# Tuning a minibinder against a hemerythrin-like protein

The target is a hemerythrin-like domain-containing protein from Candidatus Pacearchaeota, possibly just one domain of it. The site is mostly helical, with hydrophobic patches among charged side chains.

Target sequence: MITSVEIIKKEHIQIERELVEIEIIIDENEVNYPNLIHVFKNLFNYWDSHEEKEELLLKSLGREGAVIEKMILQHKELRGRKKVIQDAINSGNELELKITLDTDARFFIDKVRKHIAQEEELFKSLW

Starting 63-residue binder: MKKKDDFTPEEGKRIAELFERGSIEETMREMGIAAPSAHFFLKFNGIKISEADLETFYRLVKQ

This is the structural model for those sequences.
């Protein structure tokens, strides 16, 4: 449990670093799309592994079903938002990608940050 | 203005129907959602957005 929590917390740090990198890229006047696609693919692969570990940890806590259900629902929303971003990346349509970067990507980043903050608060309540 | 984290299959169909009529603003008004939310719902439901509609979304998002 402690080792799993420490692993998850370290993964949160790495995820935040990647979110910052994406924000820097999408805020550029001329977006480097190959670099952006690379960083998003890395983030999404990392996130999938992180999400699996996190759900196992949350289910093992056995404390409050409502909090656990809330976290699982947030994962479902993030998966849906991830799919929209992935589809835009794969579309080959530059205007669609620009809209997605200005909306769905920024919302995804915000929701990941909020999700992580809520999990870190939960971890504090355990210790 | 209403933000919607979930919608029923019926609401999803209603969004698609309103958008099919070619009125992004009407879709937003009837469903009580902002342009970013409308864009997400259309994309998540696999609804194709024409190049002209993409330009309209881009304008609305930049407001």
């Amino acid at each position: 449990m402690i080792t799993s929590v420490e692993i998850i917390k370290k993964e949160h740090i790495q995820i935040e670093r990647e979110l910052v990198e994406i924000e820097i890229i999408i805020d550029e006047n001329e977006v480097n799309y190959p670099n952006l696609i690379h960083v998003f693919k890395n983030l999404f692969n990392y996130w999938d592994s992180h999400e699996e570990k996190e759900e196992l940890l949350l289910k093992s806590l056995g404390r409050e079903g409502a909090v656990i259900e809330k976290m699982i629902l947030q994962h479902k929303e993030l998966r849906g938002r991830k799919k929209v971003i992935q589809d835009a990346i794969n579309s080959g349509n530059e205007l669609e990608l620009k809209i997605t970067l200005d909306t769905d990507a920024r919302f995804f980043i915000d929701k990941v940050r909020k999700h992580i903050a809520q999990e870190e608060e939960l971890f504090k309540s355990l210790w | 203005m209403k933000k919607k984290d979930d919608f029923t299959p019926e609401e999803g169909k209603r969004i698609a129907e309103l958008f099919e009529r070619g009125s992004i603003e009407e879709t937003m008004r009837e469903m009580g959602i902002a342009a970013p939310s409308a864009h997400f719902f259309l994309k998540f439901n696999g609804i194709k957005i024409s190049e002209a509609d993409l330009e309209t979304f881009y304008r609305l998002v930049k407001q």

Nothing here is measured in a lab: the structures and the effect of every mutation are computed.

Binder helix 3 lies against target G80, V84, I99 and F107, while helix 4 covers target L95 and I99. Binder K43 and K62 form salt bridges with target E96 and D102. Each trial mutates the best binder so far, called the reference.

## Trial 1: What do F to L at position 40, K to H at 43 and L to R at 54 do?

The trio is predicted to be damaging. In helix 3, F40 covers target G80, R81 and V84, and K43 pairs with target E96. In helix 4, L54 meets target L95 and I99. The variant has no reliable placement, so lost packing and altered charge are only possible explanations.

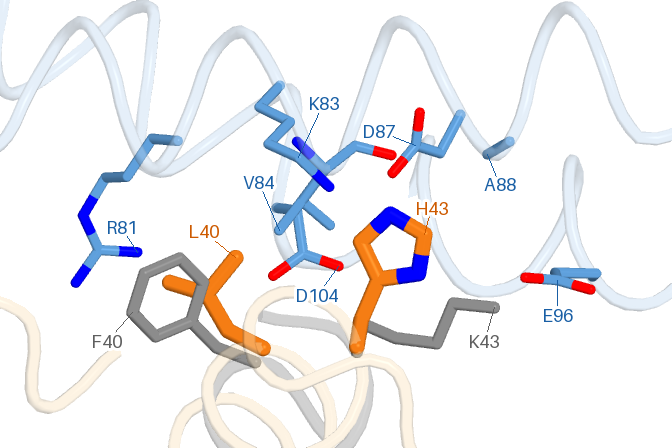
Binder K to H at 43 and F to L at 40 appear on the earlier pose near target R81, V84 and E96, with old side chains gray, new ones orange and target residues blue. Only one of the repeated predictions is pictured each time, with dashes for its possible hydrogen bonds; the text goes by what most predictions agree on, which may be fewer bonds.

## Trial 2: How does E to D at position 55 fare?

This mutation is expected to hurt. E55, in helix 4, rests on target L95. Aspartate keeps the charge but is shorter and less suited to helices, which may explain the uncertain binding mode.

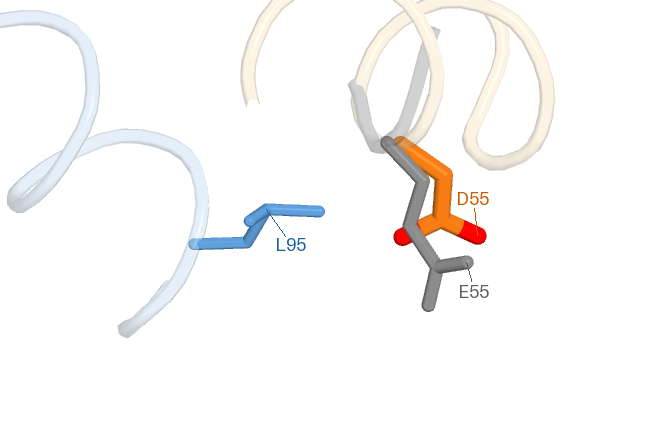
E to D at 55 is shown beside target L95.

## Trial 3: What about H to Y at position 39, L to Y at 54 and V to I at 61?

Together they are predicted to be tolerated, without a gain. In the reference, H39 hydrogen-bonds to target D104, L54 touches target L95 and I99, and V61 meets target T103. The larger replacements cannot be placed confidently, and the reference stays.

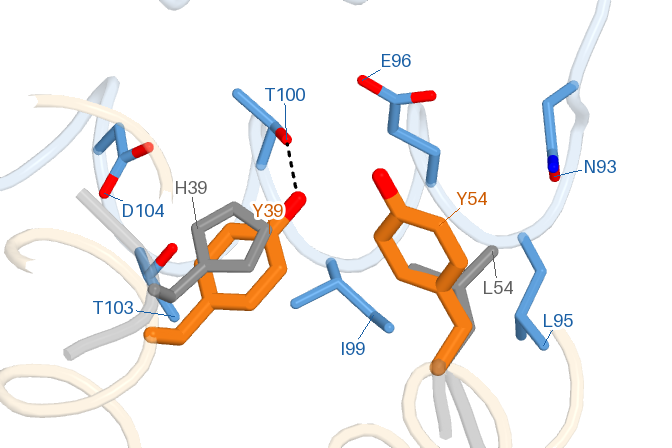
H to Y at 39 and L to Y at 54 are drawn with target L95, I99 and D104.

## Trial 4: What follows from F to W at position 44?

Predicted binding hardly changes. F44, in helix 3, lies on target G80 and V84, whereas tryptophan keeps only G80. Extra bulk seems to add nothing, and F44 stays.

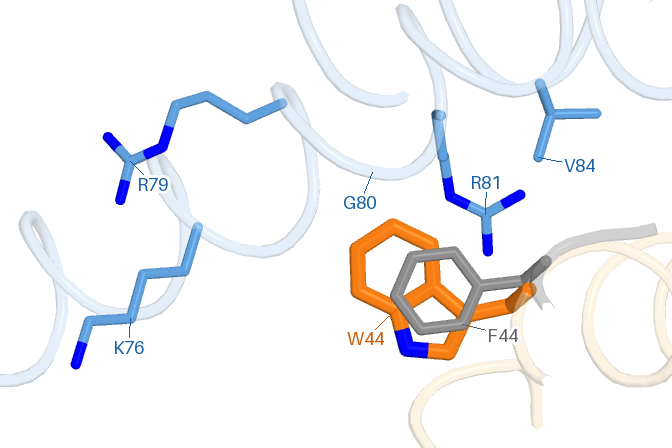
F to W at 44 appears near target G80 and V84.

## Trial 5: What does Y to A at position 58 do?

It is predicted to be tolerated. Y58, in helix 4, covers target L95, K98 and I99, so its contacts do not explain why removing the ring costs so little. The variant's placement is doubtful, and Y58 is retained.

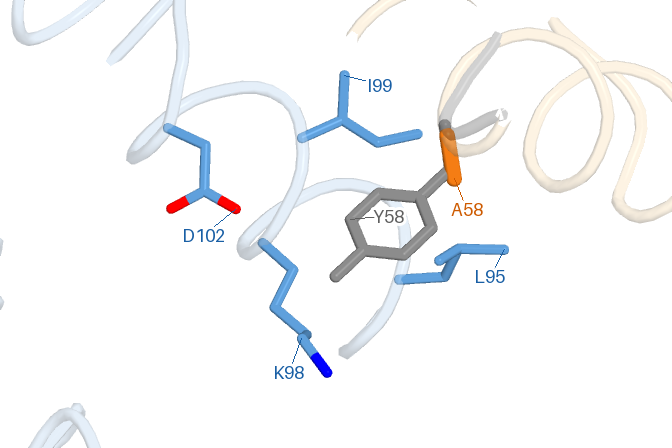
Y to A at 58 is shown with target L95, K98 and I99.

## Trial 6: How do D to S at position 5, D to F at 6 and H to W at 39 fare?

The combination is predicted to be advantageous and becomes the reference. In the binder's N-terminal loop, D5 sits near the like charge of target E77, whereas S5 hydrogen-bonds to target E77 and R81. F6 rests against that glutamate, where D6 has no lasting contact.

W39 keeps histidine's contacts with target I99 and D104, adding packing on target E96 and a hydrogen bond to target T100. Although binder L54 loses target I99, reduced repulsion and broader coverage plausibly outweigh this. No single mutation can take the credit.

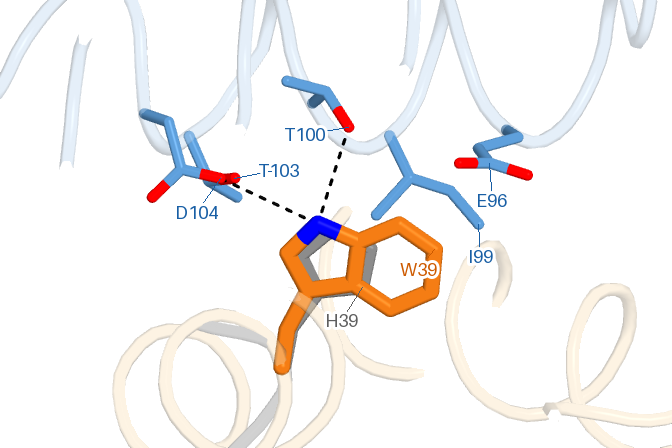
H to W at 39 is drawn among target E96, I99, T100 and D104.

## Trial 7: What about S to L at position 5 and Y to F at 58?

This variant is predicted to bind much more weakly, with no dependable pose. Leucine has no hydroxyl to bond with target E77 and R81 as S5 can. Position 58, over target L95, K98 and I99, also loses a hydroxyl, so the cause is unresolved.

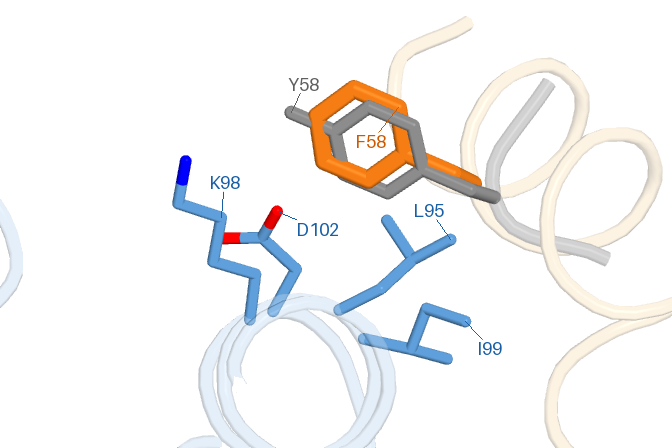
Y to F at 58 appears beside target L95, K98 and I99.

## Trial 8: What comes of E to G at position 51, L to I at 54 and E to H at 55?

These helix 4 mutations are expected to hurt. E51 only grazes target N93 and L95, while L54 and E55 rest on target L95. Glycine and β-branched isoleucine might loosen the helix, but the model leaves the new contacts unclear.

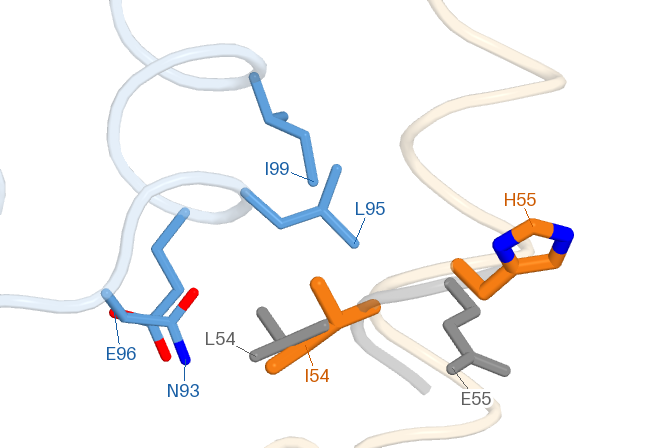
L to I at 54 and E to H at 55 are shown near target L95 and I99.

## Trial 9: What do P to Y at position 36, K to R at 43 and Y to D at 58 do?

The set is predicted to be severely damaging and yields no trustworthy pose. Tyrosine may crowd the spot where P36, in helix 3, meets target T103. Arginine preserves the charge facing target E96, while D58 puts a charge by hydrophobic target L95 and I99. Their effects cannot be separated.

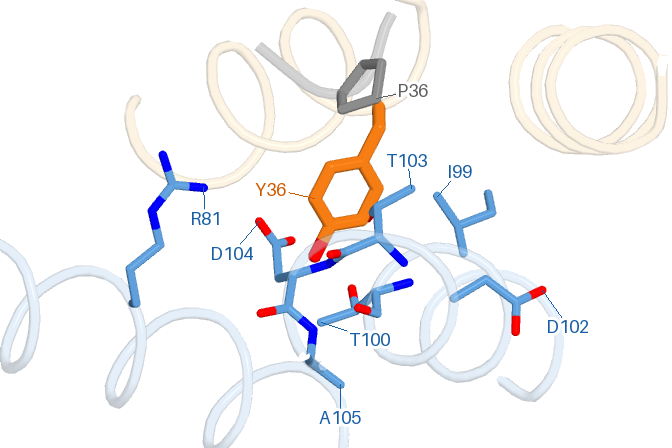
P to Y at 36 is laid onto the earlier pose near target T103 and D104.

## Trial 10: How does L to N at position 54 fare?

Much weaker binding is predicted. L54 makes a hydrophobic contact with target L95, for which small, polar asparagine is probably a poor substitute. Where the variant sits is uncertain.

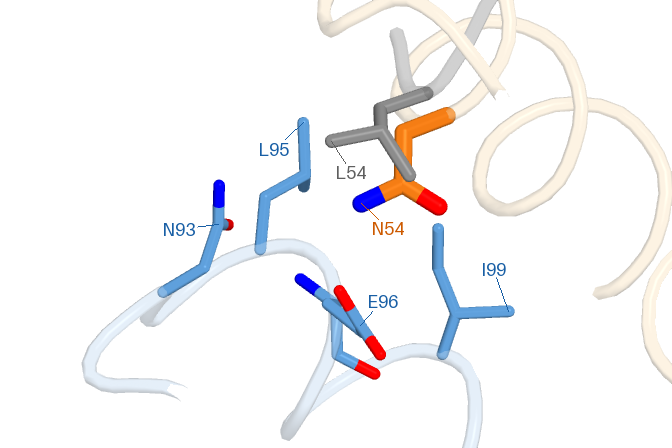
L to N at 54 is laid onto the earlier pose near target L95 and I99.

## Trial 11: What follows from F to Q at position 57?

It is expected to hurt badly. F57, in helix 4, only brushes target I99, and the variant has no clear pose. So small a contact hardly explains the loss; the ring may instead support the binder's fold.

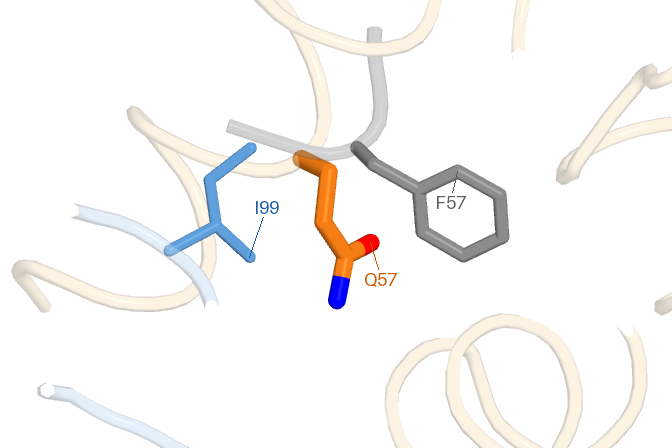
F to Q at 57 appears beside target I99.

## Trial 12: What about T to V at position 27?

This mutation is expected to help and is carried forward. Neither residue, in helix 2, steadily touches the target. Elsewhere, binder L54 regains target I99 while binder S5 loses its hydrogen bond to target R81. Any benefit is presumably indirect.

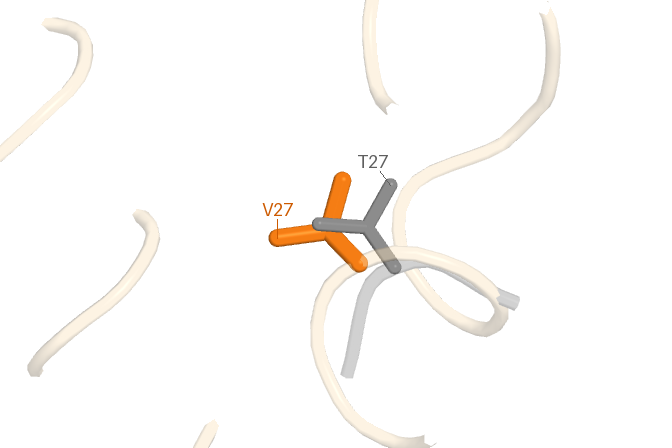
T to V at 27 is shown with no target residue close enough to draw.

## Trial 13: What do F to H at position 40, L to Y at 54 and E to D at 55 do?

They are predicted to be highly damaging, leaving the pose unsettled. Polar histidine may poorly replace F40 against target G80, R81, V84 and D104. The other two mutations alter the cover over target L95, and D55 is already unfavorable alone in trial 2.

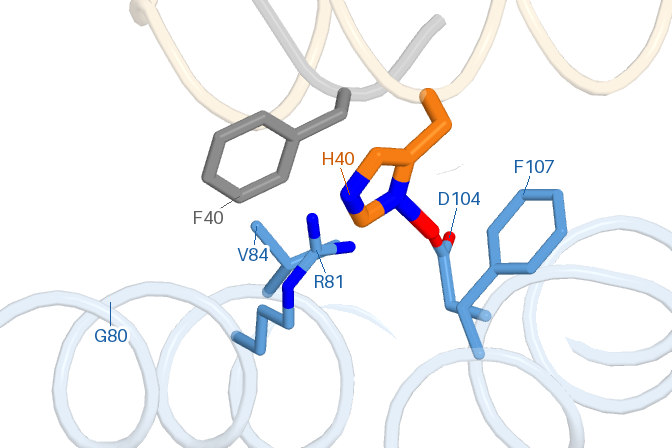
F to H at 40 is drawn with target G80, R81, V84 and D104.

## Trial 14: How do F to Y at position 6 and P to R at 36 fare?

The pair is predicted to bind far more weakly. In this reference, F6 lies against target K76 and P36 against target T103. The added hydroxyl or the long, charged arginine could disturb that packing, but no reliable model shows how.

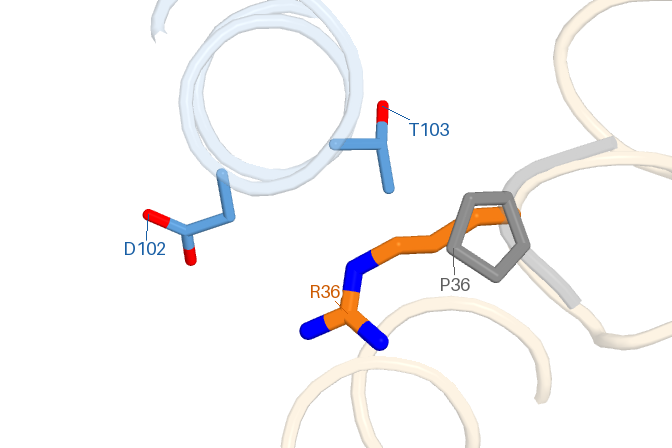
P to R at 36 appears near target D102 and T103.

## Trial 15: What comes of K to M at position 4, K to R at 43 and L to S at 54?

This set is expected to hurt greatly, and its placement is uncertain. Loop residue K4 scarcely reaches target R81, and arginine keeps the charge opposite target E96. Serine is the likeliest culprit: like asparagine in trial 10, it removes hydrophobic cover from target L95.

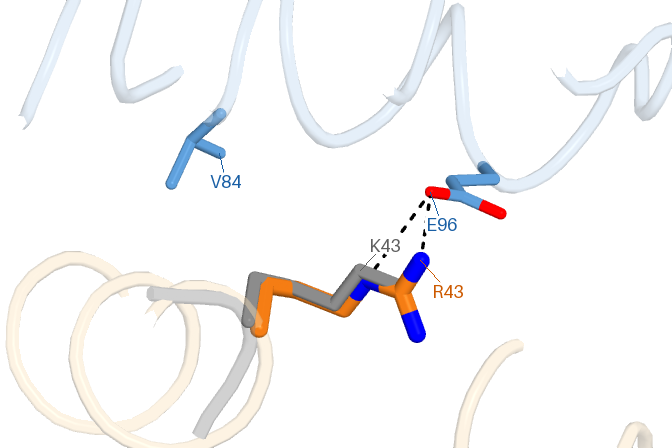
K to R at 43 is shown with target V84 and E96.

## Trial 16: What about K to R at position 43 and F to L at 44?

This pair is predicted to bind more tightly and becomes the reference. R43 keeps lysine's salt bridge to target E96 and its contact with target V84. L44 retains target G80 and V84 but gives up phenylalanine's contact with target K83. The contacts do not explain the gain, though it suggests that the losses in trials 9 and 15 come from the mutations accompanying R43.

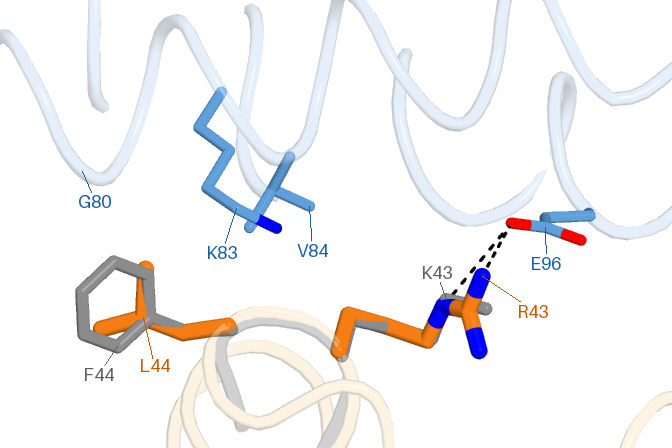
K to R at 43 and F to L at 44 are drawn with target G80, K83, V84 and E96.

## Trial 17: What does R to N at position 43 do?

The prediction is for far weaker binding, with no convincing pose. Short, neutral asparagine cannot reproduce the salt bridge to target E96 and probably falls short of target V84.

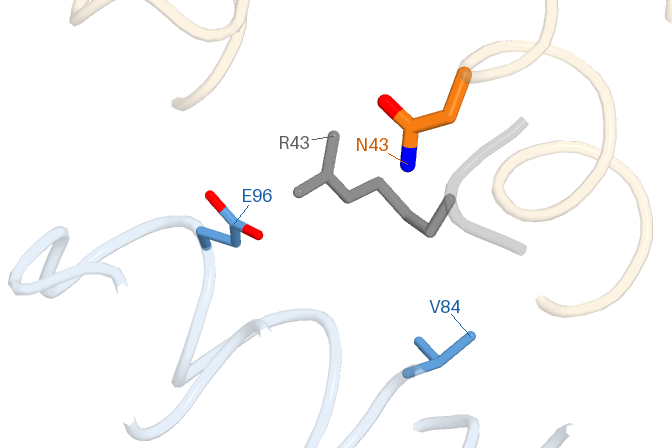
R to N at 43 is laid onto the earlier pose near target V84 and E96.

## Trial 18: How does K to Y at position 3 fare?

It is predicted to be advantageous and is kept. K3, in the loop, has no stable target contact, whereas Y3 lies against target F107, which binder P36 now also touches. This aromatic packing seems to outweigh losing binder E51's hydrogen bond to target N93 and binder L54's contact with target E96.

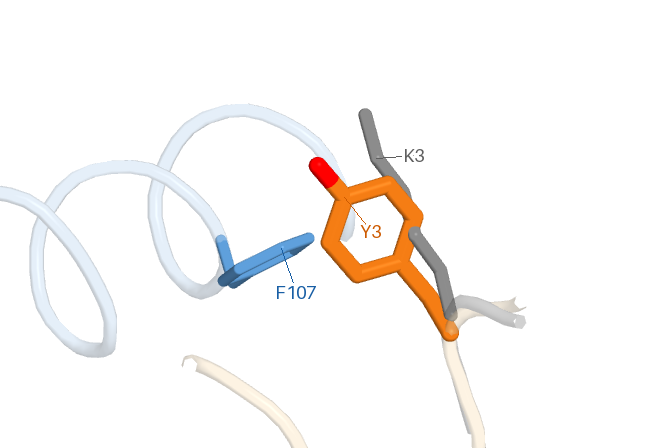
K to Y at 3 appears beside target F107.

## The resulting design

The best design combines trials 6, 12, 16 and 18. It is predicted to bind far more tightly than the start, with a confidently modelled interface.

Final binder: MKYKSFFTPEEGKRIAELFERGSIEEVMREMGIAAPSAWFFLRLNGIKISEADLETFYRLVKQ

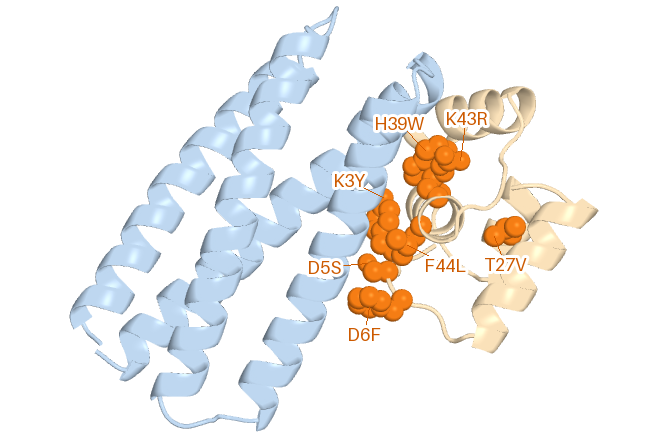
The final complex shows the target pale blue, the binder pale orange and the changed side chains as orange spheres.

## What this target wants from a binder

In helix 3, the predictions favor a long, positive side chain at 43 to reach target E96. The best design surrounds it with W39, which both packs and hydrogen-bonds, and hydrophobic F40 and L44 over target G80 and V84. Compact P36 meets target T103 and F107; both variants enlarging it fare poorly, though each carries other mutations.

In helix 4, they favor hydrophobic bulk at 54 against target L95 and I99, along with E55 and F57. Y58 and the salt bridge from K62 to target D102 persist, although Y58 may be dispensable and K62 is untested.

In the loop, they favor an aromatic ring at 3 against target F107 and, as part of a combined change, S5 and F6 in place of acids near target E77. Away from the interface, V27 is preferred.

The predictions argue against small polar residues at 43 or 54, aspartate at 55 and glutamine at 57.